Designing a minibinder against an Endozoicomonas type III secretion system chaperone

The surface covered on this target, a type III secretion system chaperone from Endozoicomonas, consisted mainly of a leucine-rich helical stretch, a short loop bearing an arginine, and an adjoining strand. A 70-residue helical minibinder lay across it. All structures here were computed, and every verdict on binding was a prediction from the modelled interface, with nothing measured.

Target sequence: MSFDNLIKSVAQRNQMGELEFRDNRYYISIDDRIELACFQANGKFYLHGVIAELPSKPDEQEKLLKKILQKHLGLIQTQRISLCIEPDSNELSLSTTRTALGLNEDIIEEALAEFANNFDYILTLINEDALTMPSAPIMIMP

Starting binder: ASAEEKLENIVEDAVITQYRVGRYLGKTPDEVYKIARKLLLEFVKKNGYDEKLGMKQFKEIFPEVKAMYS

Predicted starting complex, target first:
Amino acid sequence: MSFDNLIKSVAQRNQMGELEFRDNRYYISIDDRIELACFQANGKFYLHGVIAELPSKPDEQEKLLKKILQKHLGLIQTQRISLCIEPDSNELSLSTTRTALGLNEDIIEEALAEFANNFDYILTLINEDALTMPSAPIMIMP
Amino acid sequence: ASAEEKLENIVEDAVITQYRVGRYLGKTPDEVYKIARKLLLEFVKKNGYDEKLGMKQFKEIFPEVKAMYS
């Protein structure tokens, strides 16, 4: 099954809203709260989404990033995640990677669940530092 | 996945993250290389990964990440 058909099938199965395609990426929503891009390149499948805007004060920003980077090192021993900062908006973003070889709907759904868990965990770390955050409680379980 | 593949995935994810965050913070690619190398070396030693292999993988992966996000 093509990647396009896989992503459309997963979006339908999980009622992820309208599937927007632009710049060779599919955009989907998890639970109407986590917006992410799905794409395939160079034999790999990627998920990419913005978590939150970084604080504008340099000291607060550095403190937050140091904490997140330290926790990230612990996570990569068991999960495929990386962190980026969006150059045009000063937003922290999360990426997840899988091999495209043998990719199927179940693997994509597992990657989406892992993405959502890590998204919520990083959001929890941001909220502890009193950044601009949703009022919702912390949802990542250790 | 083999122990080599697991370590390579760890190195890749660490390098991407260190590069993207470091460049945002105004560090040059050379500065990021030095910081990421030191951090990764300390990490592989502390967690019992193959140091020689991890540093070899770092030297191969870092230029690829630099080119990707140049």

The binder's first helix made most of the starting contacts. Its Asn9, Glu12 and Asp13 gathered around target Arg80, its middle ran along the strand, and its Val21, Tyr24 and Leu25 met target leucines. Each variant was built on the best design so far, called the baseline, and compared with it.

1. Changing threonine 17 to methionine was predicted to destabilize the complex severely. Midway along the first helix, Thr17 had packed against target His72 and Leu83, hydrogen bonding to the histidine and to the leucine's backbone. Methionine is longer and has no hydroxyl, so it probably could not reproduce that fit. The variant could not be placed reliably on the target.

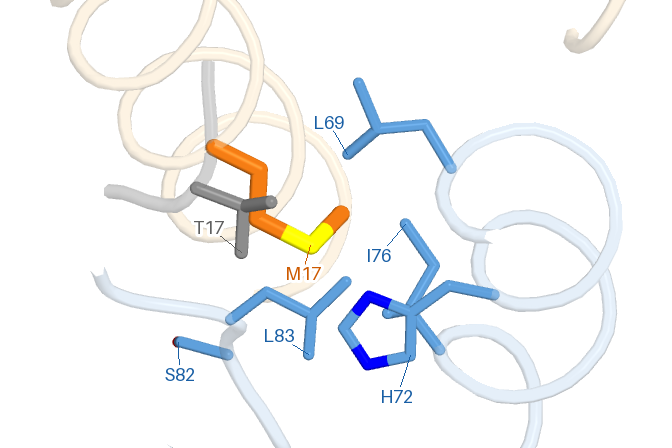
Threonine 17 to methionine, with the old side chain in gray, the new one in orange, and target residues including His72 and Leu83 in blue. Each close-up shows one of several predicted models, with close polar atoms joined by dashes; some don't hold up in repeat predictions, and the text doesn't count them.

2. A variant combining aspartate 13 to asparagine, leucine 39 to arginine and phenylalanine 43 to asparagine came out far behind in the prediction. Binder Asp13 had formed a salt bridge with target Arg80. On the second helix, Phe43 had rested on target Leu73 and Gln77, while Leu39 grazed that same leucine. No dependable pose emerged. Removing a charge and making a greasy patch polar could both have hurt, but their effects were not separated.

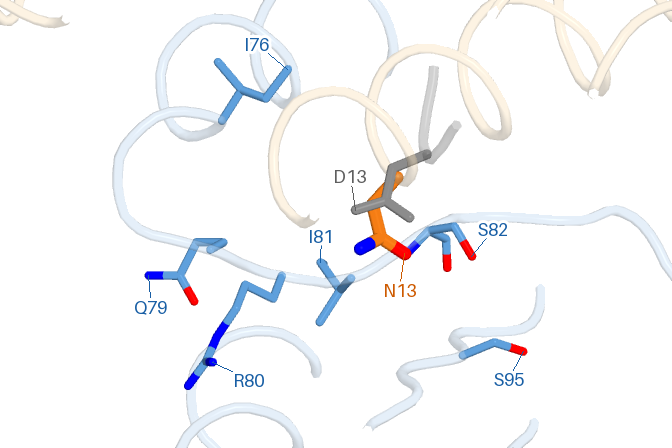
Aspartate 13 to asparagine, beside target Ile76, Arg80 and Ile81.

3. With threonine 17 to glutamine, the design fell far behind in the prediction. Glutamine can hydrogen bond, but its amide sits farther from the backbone than the hydroxyl that had reached target His72 and Leu83. The binder's position became uncertain, suggesting that polarity alone was not enough here.

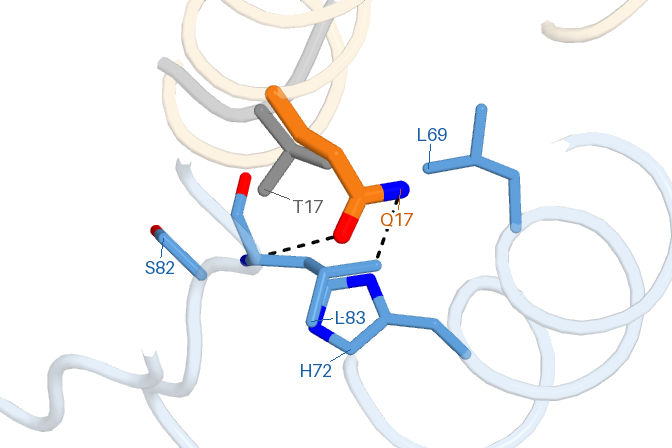
Threonine 17 to glutamine, with target Leu69, His72, Ser82 and Leu83.

4. Editing threonine 17 to tyrosine was predicted to destabilize the complex greatly, and it left no trustworthy pose. Tyrosine retained a hydroxyl, but at the far end of a rigid ring. Taken with methionine and glutamine, this suggested that the space beside target His72 and Leu83 suited only a short side chain.

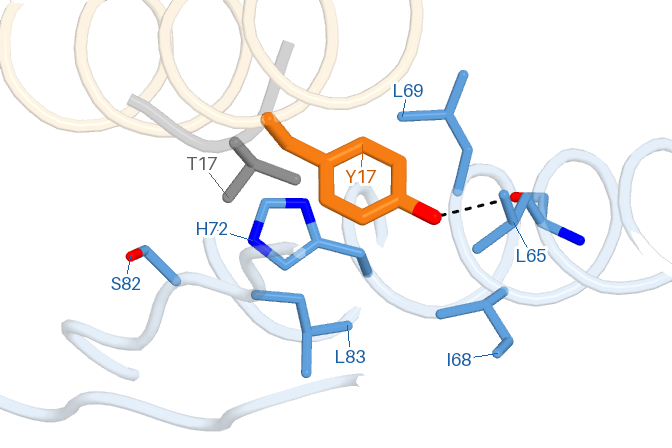
Threonine 17 to tyrosine, among target Ile68, Leu69, His72 and Leu83.

5. Pairing threonine 17 to tyrosine with valine 21 to tyrosine put the variant far behind in the prediction. Binder Val21, a helical turn beyond Thr17, had nestled against target Leu65 and Leu69. With both rings present, the model found no convincing arrangement. Since Tyr17 alone had already been very costly, this said little about position 21.

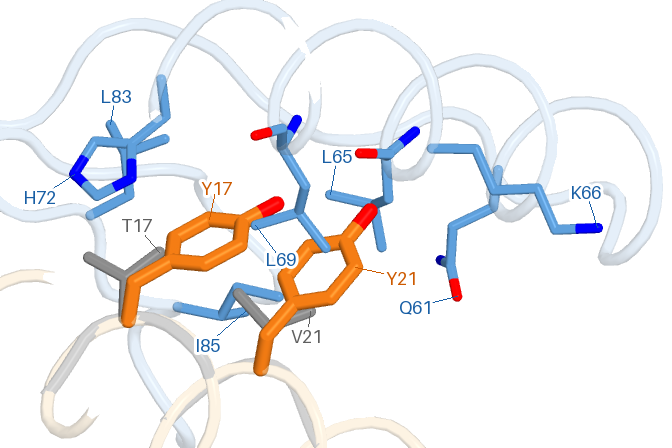
Threonine 17 to tyrosine and valine 21 to tyrosine, laid onto the earlier design's pose near target Leu65, Leu69 and His72.

6. Switching aspartate 13 to tyrosine was predicted to stabilize the complex, and this variant became the baseline. The position gave up its salt bridge to target Arg80 and its packing on Ile81, and the ring lay against target His72, Leu73 and Ile76 instead. The binder shifted: its Glu8 now paired with target Arg80 and its Glu12 hydrogen bonded to target Thr97, while hydrogen bonds from binder Lys6, Asn9 and Thr17 to target Gln77, Arg80 and His72, respectively, disappeared. Aromatic packing and the replacement salt bridge plausibly outweighed those losses.

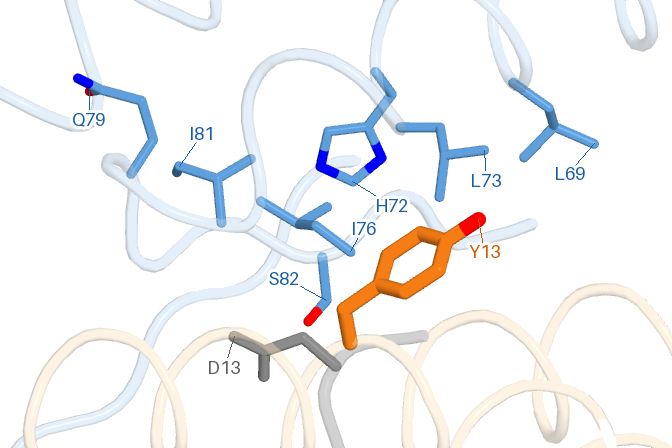
Aspartate 13 to tyrosine, with target His72, Leu73, Ile76 and Ile81.

7. Alanine 14 to histidine came out far behind in the prediction. Binder Ala14, next to the new tyrosine, had made no lasting contact with the target, and the variant gave no reliable pose, so the contacts offered no explanation. A ring may simply have been too bulky where a methyl group had fitted.

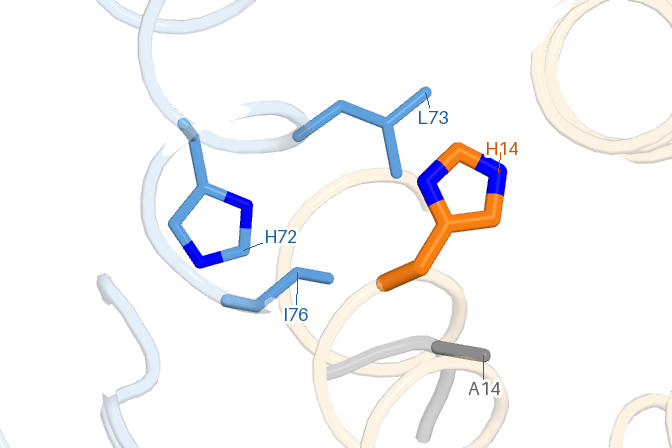
Alanine 14 to histidine, near target His72, Leu73 and Ile76.

8. Together, asparagine 9 to lysine, isoleucine 16 to asparagine and glutamate 64 to tyrosine were predicted to destabilize the complex sharply. Binder Asn9 had touched target Gln79 and Arg80, binder Ile16 had covered target Ser82, and Glu64 on the third helix had paired with target Lys44. The variant could not be positioned with confidence. A positive charge beside the arginine, reduced hydrophobic cover and a lost salt bridge were all possible causes.

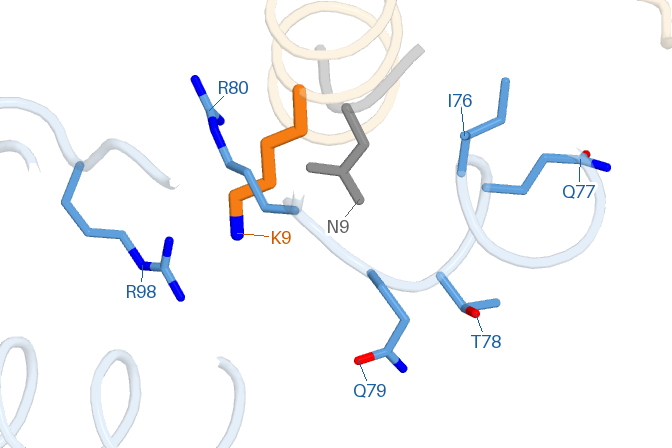
Asparagine 9 to lysine, overlaid on the earlier design's pose beside target Gln77, Gln79 and Arg80.

9. The single edit isoleucine 10 to methionine came out behind in the prediction. On the first helix, Ile10 had contacted target Ile76 and Gln77, whereas methionine reached only Ile76. Binder Asn9 gained hydrogen bonds, but binder Glu12 lost its salt bridge to target Arg80, and binder Phe43 and Tyr49 lost packing on target Leu73 and Gln77. In this Tyr13 background, the more flexible side chain may have seated the neighbouring residues less well.

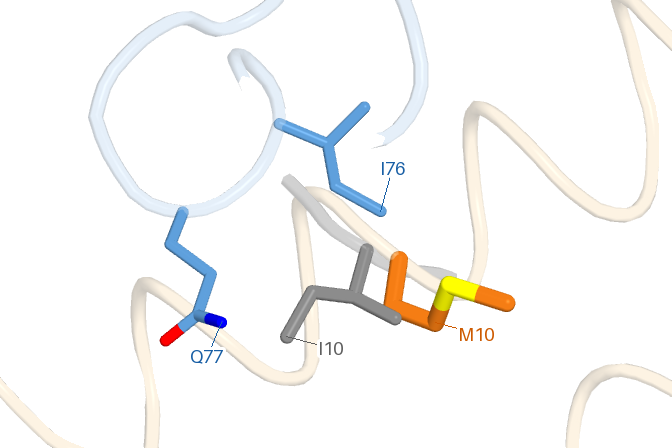
Isoleucine 10 to methionine, with target Ile76 and Gln77.

10. Glutamate 8 to asparagine plus methionine 68 to leucine was predicted to destabilize the complex heavily. Binder Asn8 lost the salt bridge to target Arg80, and Leu68 on the third helix only brushed target Tyr46, where methionine had packed. Binder Tyr13 gained contacts, but binder Asn9 and Glu12 also lost interactions with the arginine. A loosened grip on that residue was a plausible cause, although neither edit was tested alone.

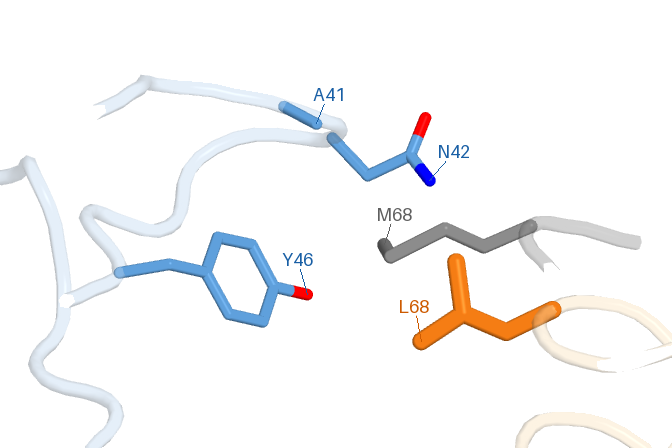
Methionine 68 to leucine, near target Ala41, Asn42 and Tyr46.

11. The variant carrying isoleucine 10 to tryptophan, glutamate 12 to tyrosine and arginine 20 to leucine finished far behind in the prediction. Binder Glu12 had engaged target Arg80 and Thr97. Binder Arg20 had lain on target Cys84, hydrogen bonded to the Ile85 backbone and formed a salt bridge with Glu86. Removing both charges while adding a large ring near target Ile76 may have been too disruptive, but there was no credible pose to inspect.

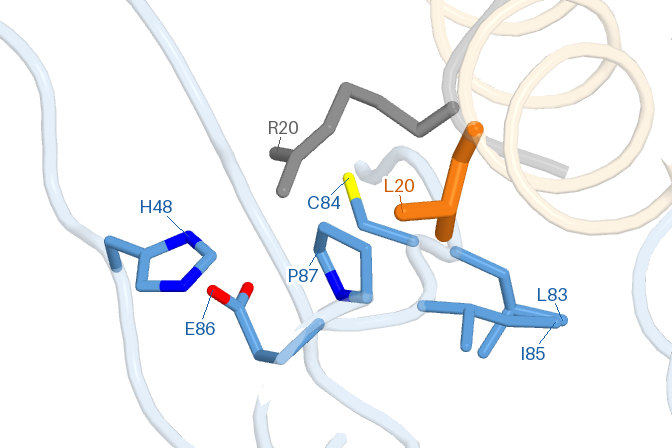
Arginine 20 to leucine, laid onto the earlier design's pose by target Cys84, Ile85 and Glu86.

12. Combining glutamate 12 to glutamine, arginine 20 to methionine and valine 21 to leucine was predicted to destabilize the complex greatly. These first-helix edits removed the charges that had paired with target Arg80 and Glu86, and enlarged a side chain resting on target Ile85. The binding arrangement was left unresolved, so lost charge pairing could not be distinguished from crowding.

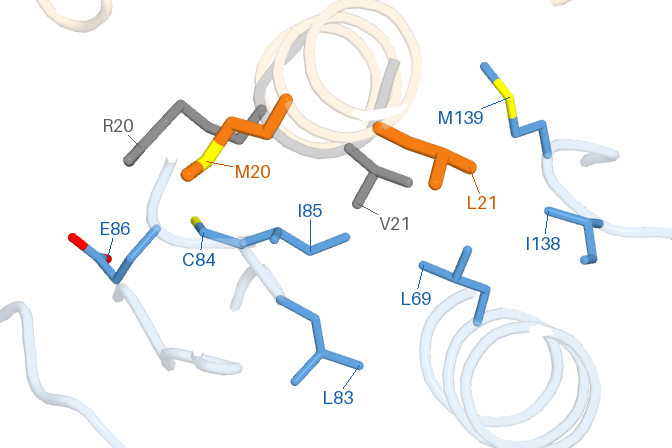
Arginine 20 to methionine and valine 21 to leucine, with target Leu69, Cys84, Ile85 and Glu86.

13. Phenylalanine 43 to leucine came out about level in the prediction, and the baseline stayed. The second-helix ring had spanned target Leu73, Ile76 and Gln77, while leucine just skimmed Ile76. Binder Ile10 also lost its packing on that isoleucine, and binder Asn9 gained a hydrogen bond to the backbone of target Gln77. Either the ring contributed little or the new bond compensated.

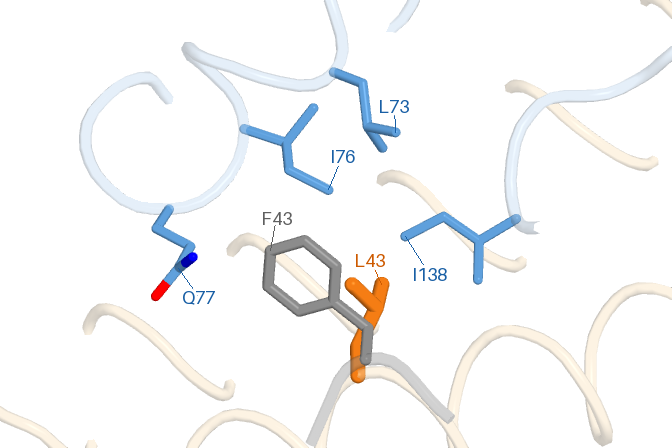
Phenylalanine 43 to leucine, beside target Leu73, Ile76 and Gln77.

14. Applied together, isoleucine 10 to methionine, tyrosine 13 to aspartate and glycine 22 to leucine came out ahead in the prediction, and all were carried forward. The pose shifted again. Binder Asp13 recovered its salt bridge to target Arg80 as binder Glu8 lost its own, and binder Asn9 and Thr17 regained hydrogen bonds to target Arg80 and His72. Leu22, on the first helix, reached target Leu69, where glycine had made no steady contact. Binder Met10, unfavorable alone earlier, now touched both target Ile76 and Gln77. Extra hydrophobic contact on top of the restored polar network was a reasonable explanation, though no edit could take sole credit.

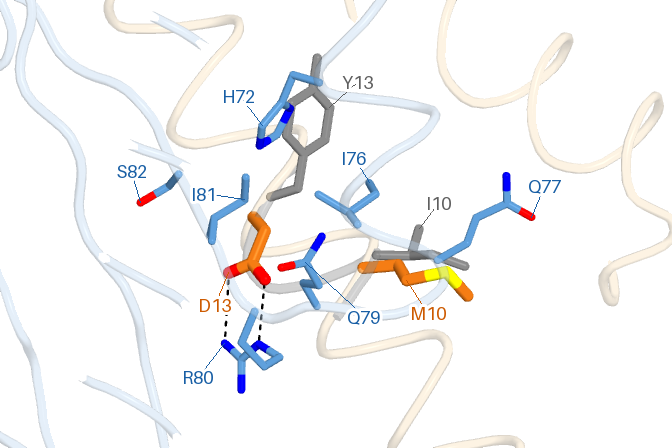
Tyrosine 13 to aspartate and isoleucine 10 to methionine, with target Ile76, Gln77, Arg80 and Ile81.

15. Changing lysine 6 to histidine left predicted stability essentially unchanged, and the edit was not kept. Early in the first helix, Lys6 had made only glancing contact with target Gln77, whereas histidine hydrogen bonded to its backbone. Such a bond at the rim may gain little because water can serve equally well.

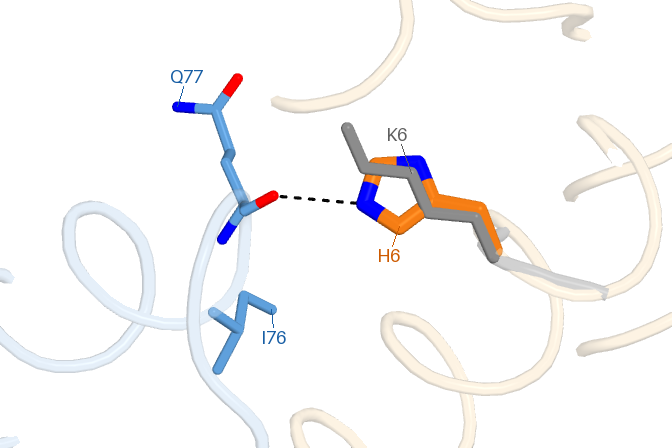
Lysine 6 to histidine, near target Ile76 and Gln77.

16. Arginine 20 to valine with phenylalanine 43 to leucine was predicted to stabilize the complex, making this pair part of the baseline. Binder Val20 packed against target Cys84 and Ile85, giving up arginine's backbone hydrogen bond. Binder Leu43 held on to target Ile76 and Gln77, while binder Leu39 took over the contact with target Leu73. Binder Asn47 replaced Tyr49 as a partner for target Gln77. The smaller side chains may have let the helices settle more snugly. Leu43 alone had been neutral, but on a different baseline, so the gain could not be assigned to Val20.

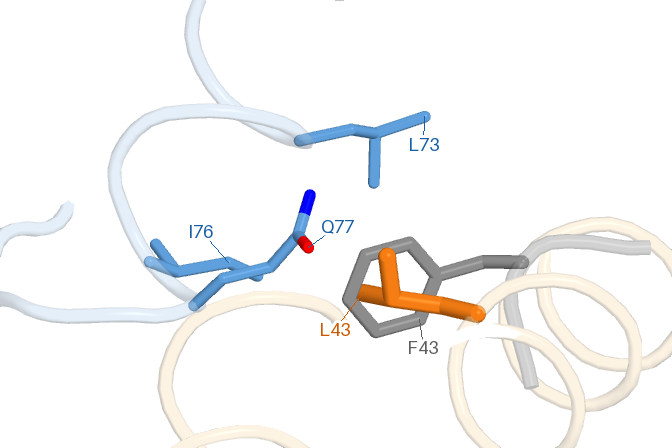
Phenylalanine 43 to leucine, with target Leu73, Ile76 and Gln77.

17. Asparagine 9 to aspartate came out neither ahead nor behind in the prediction and was not adopted. The first-helix side chain still lay against target Arg80, with a salt bridge replacing its hydrogen bond. Binder Glu12 and Asp13 already paired with that arginine, so another negative charge may have had little to add.

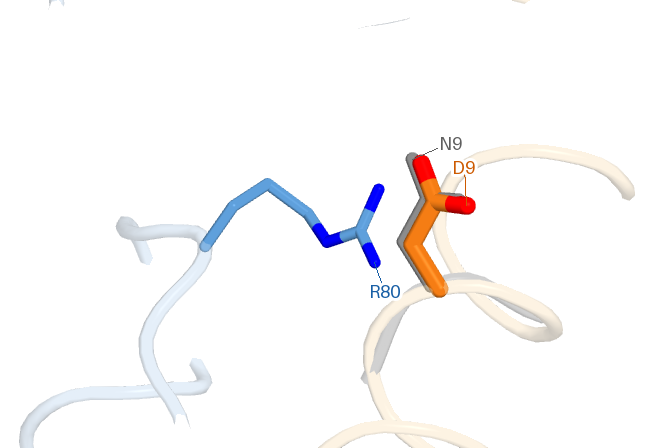
Asparagine 9 to aspartate, beside target Arg80.

The best design overall was variant 16, which came out far ahead of the start in the prediction and had a confidently modelled interface. Its net edits were isoleucine 10 to methionine, arginine 20 to valine, glycine 22 to leucine and phenylalanine 43 to leucine.

Final binder: ASAEEKLENMVEDAVITQYVVLRYLGKTPDEVYKIARKLLLELVKKNGYDEKLGMKQFKEIFPEVKAMYS

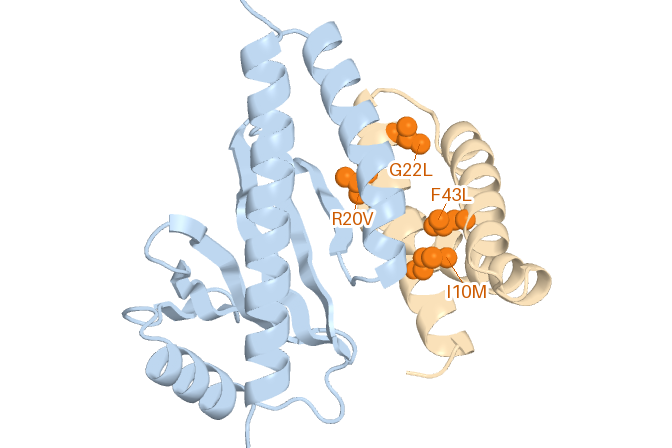
The whole final complex, with the target in pale blue, the binder in pale orange and the side chains that differ from the start as orange spheres.

For this target, the predictions favored a compact centre on the binder's first helix. Thr17 supplied a short hydrogen-bonding side chain for target His72 and Leu83, with a small alanine nearby at binder position 14. They also favored acidic and polar partners around target Arg80, provided by binder Asn9, Glu12 and Asp13. Tyrosine was a workable alternative at position 13, in a shifted pose where binder Glu8 helped serve the arginine.

Around those polar contacts, the favored design used mostly medium-sized hydrophobic side chains. Binder Ile16 and Val20 lay along the target strand, and binder Val21, Leu22 and Leu25 covered target Leu65 and Leu69. Binder Met10, Leu39 and Leu43 covered target Leu73, Ile76 and Gln77. Binder Tyr24, never edited, added packing and hydrogen bonded to target Gln61 and Asn90.

The predictions argued against larger residues at binder positions 14 and 17, and against combinations that removed salt bridges to target Arg80 without a replacement. New polar interactions at positions 6 and 9 brought no clear predicted gain. Choices at positions 10 and 43 were best judged in context, since edits that were unfavorable or neutral alone also appeared in favored combinations.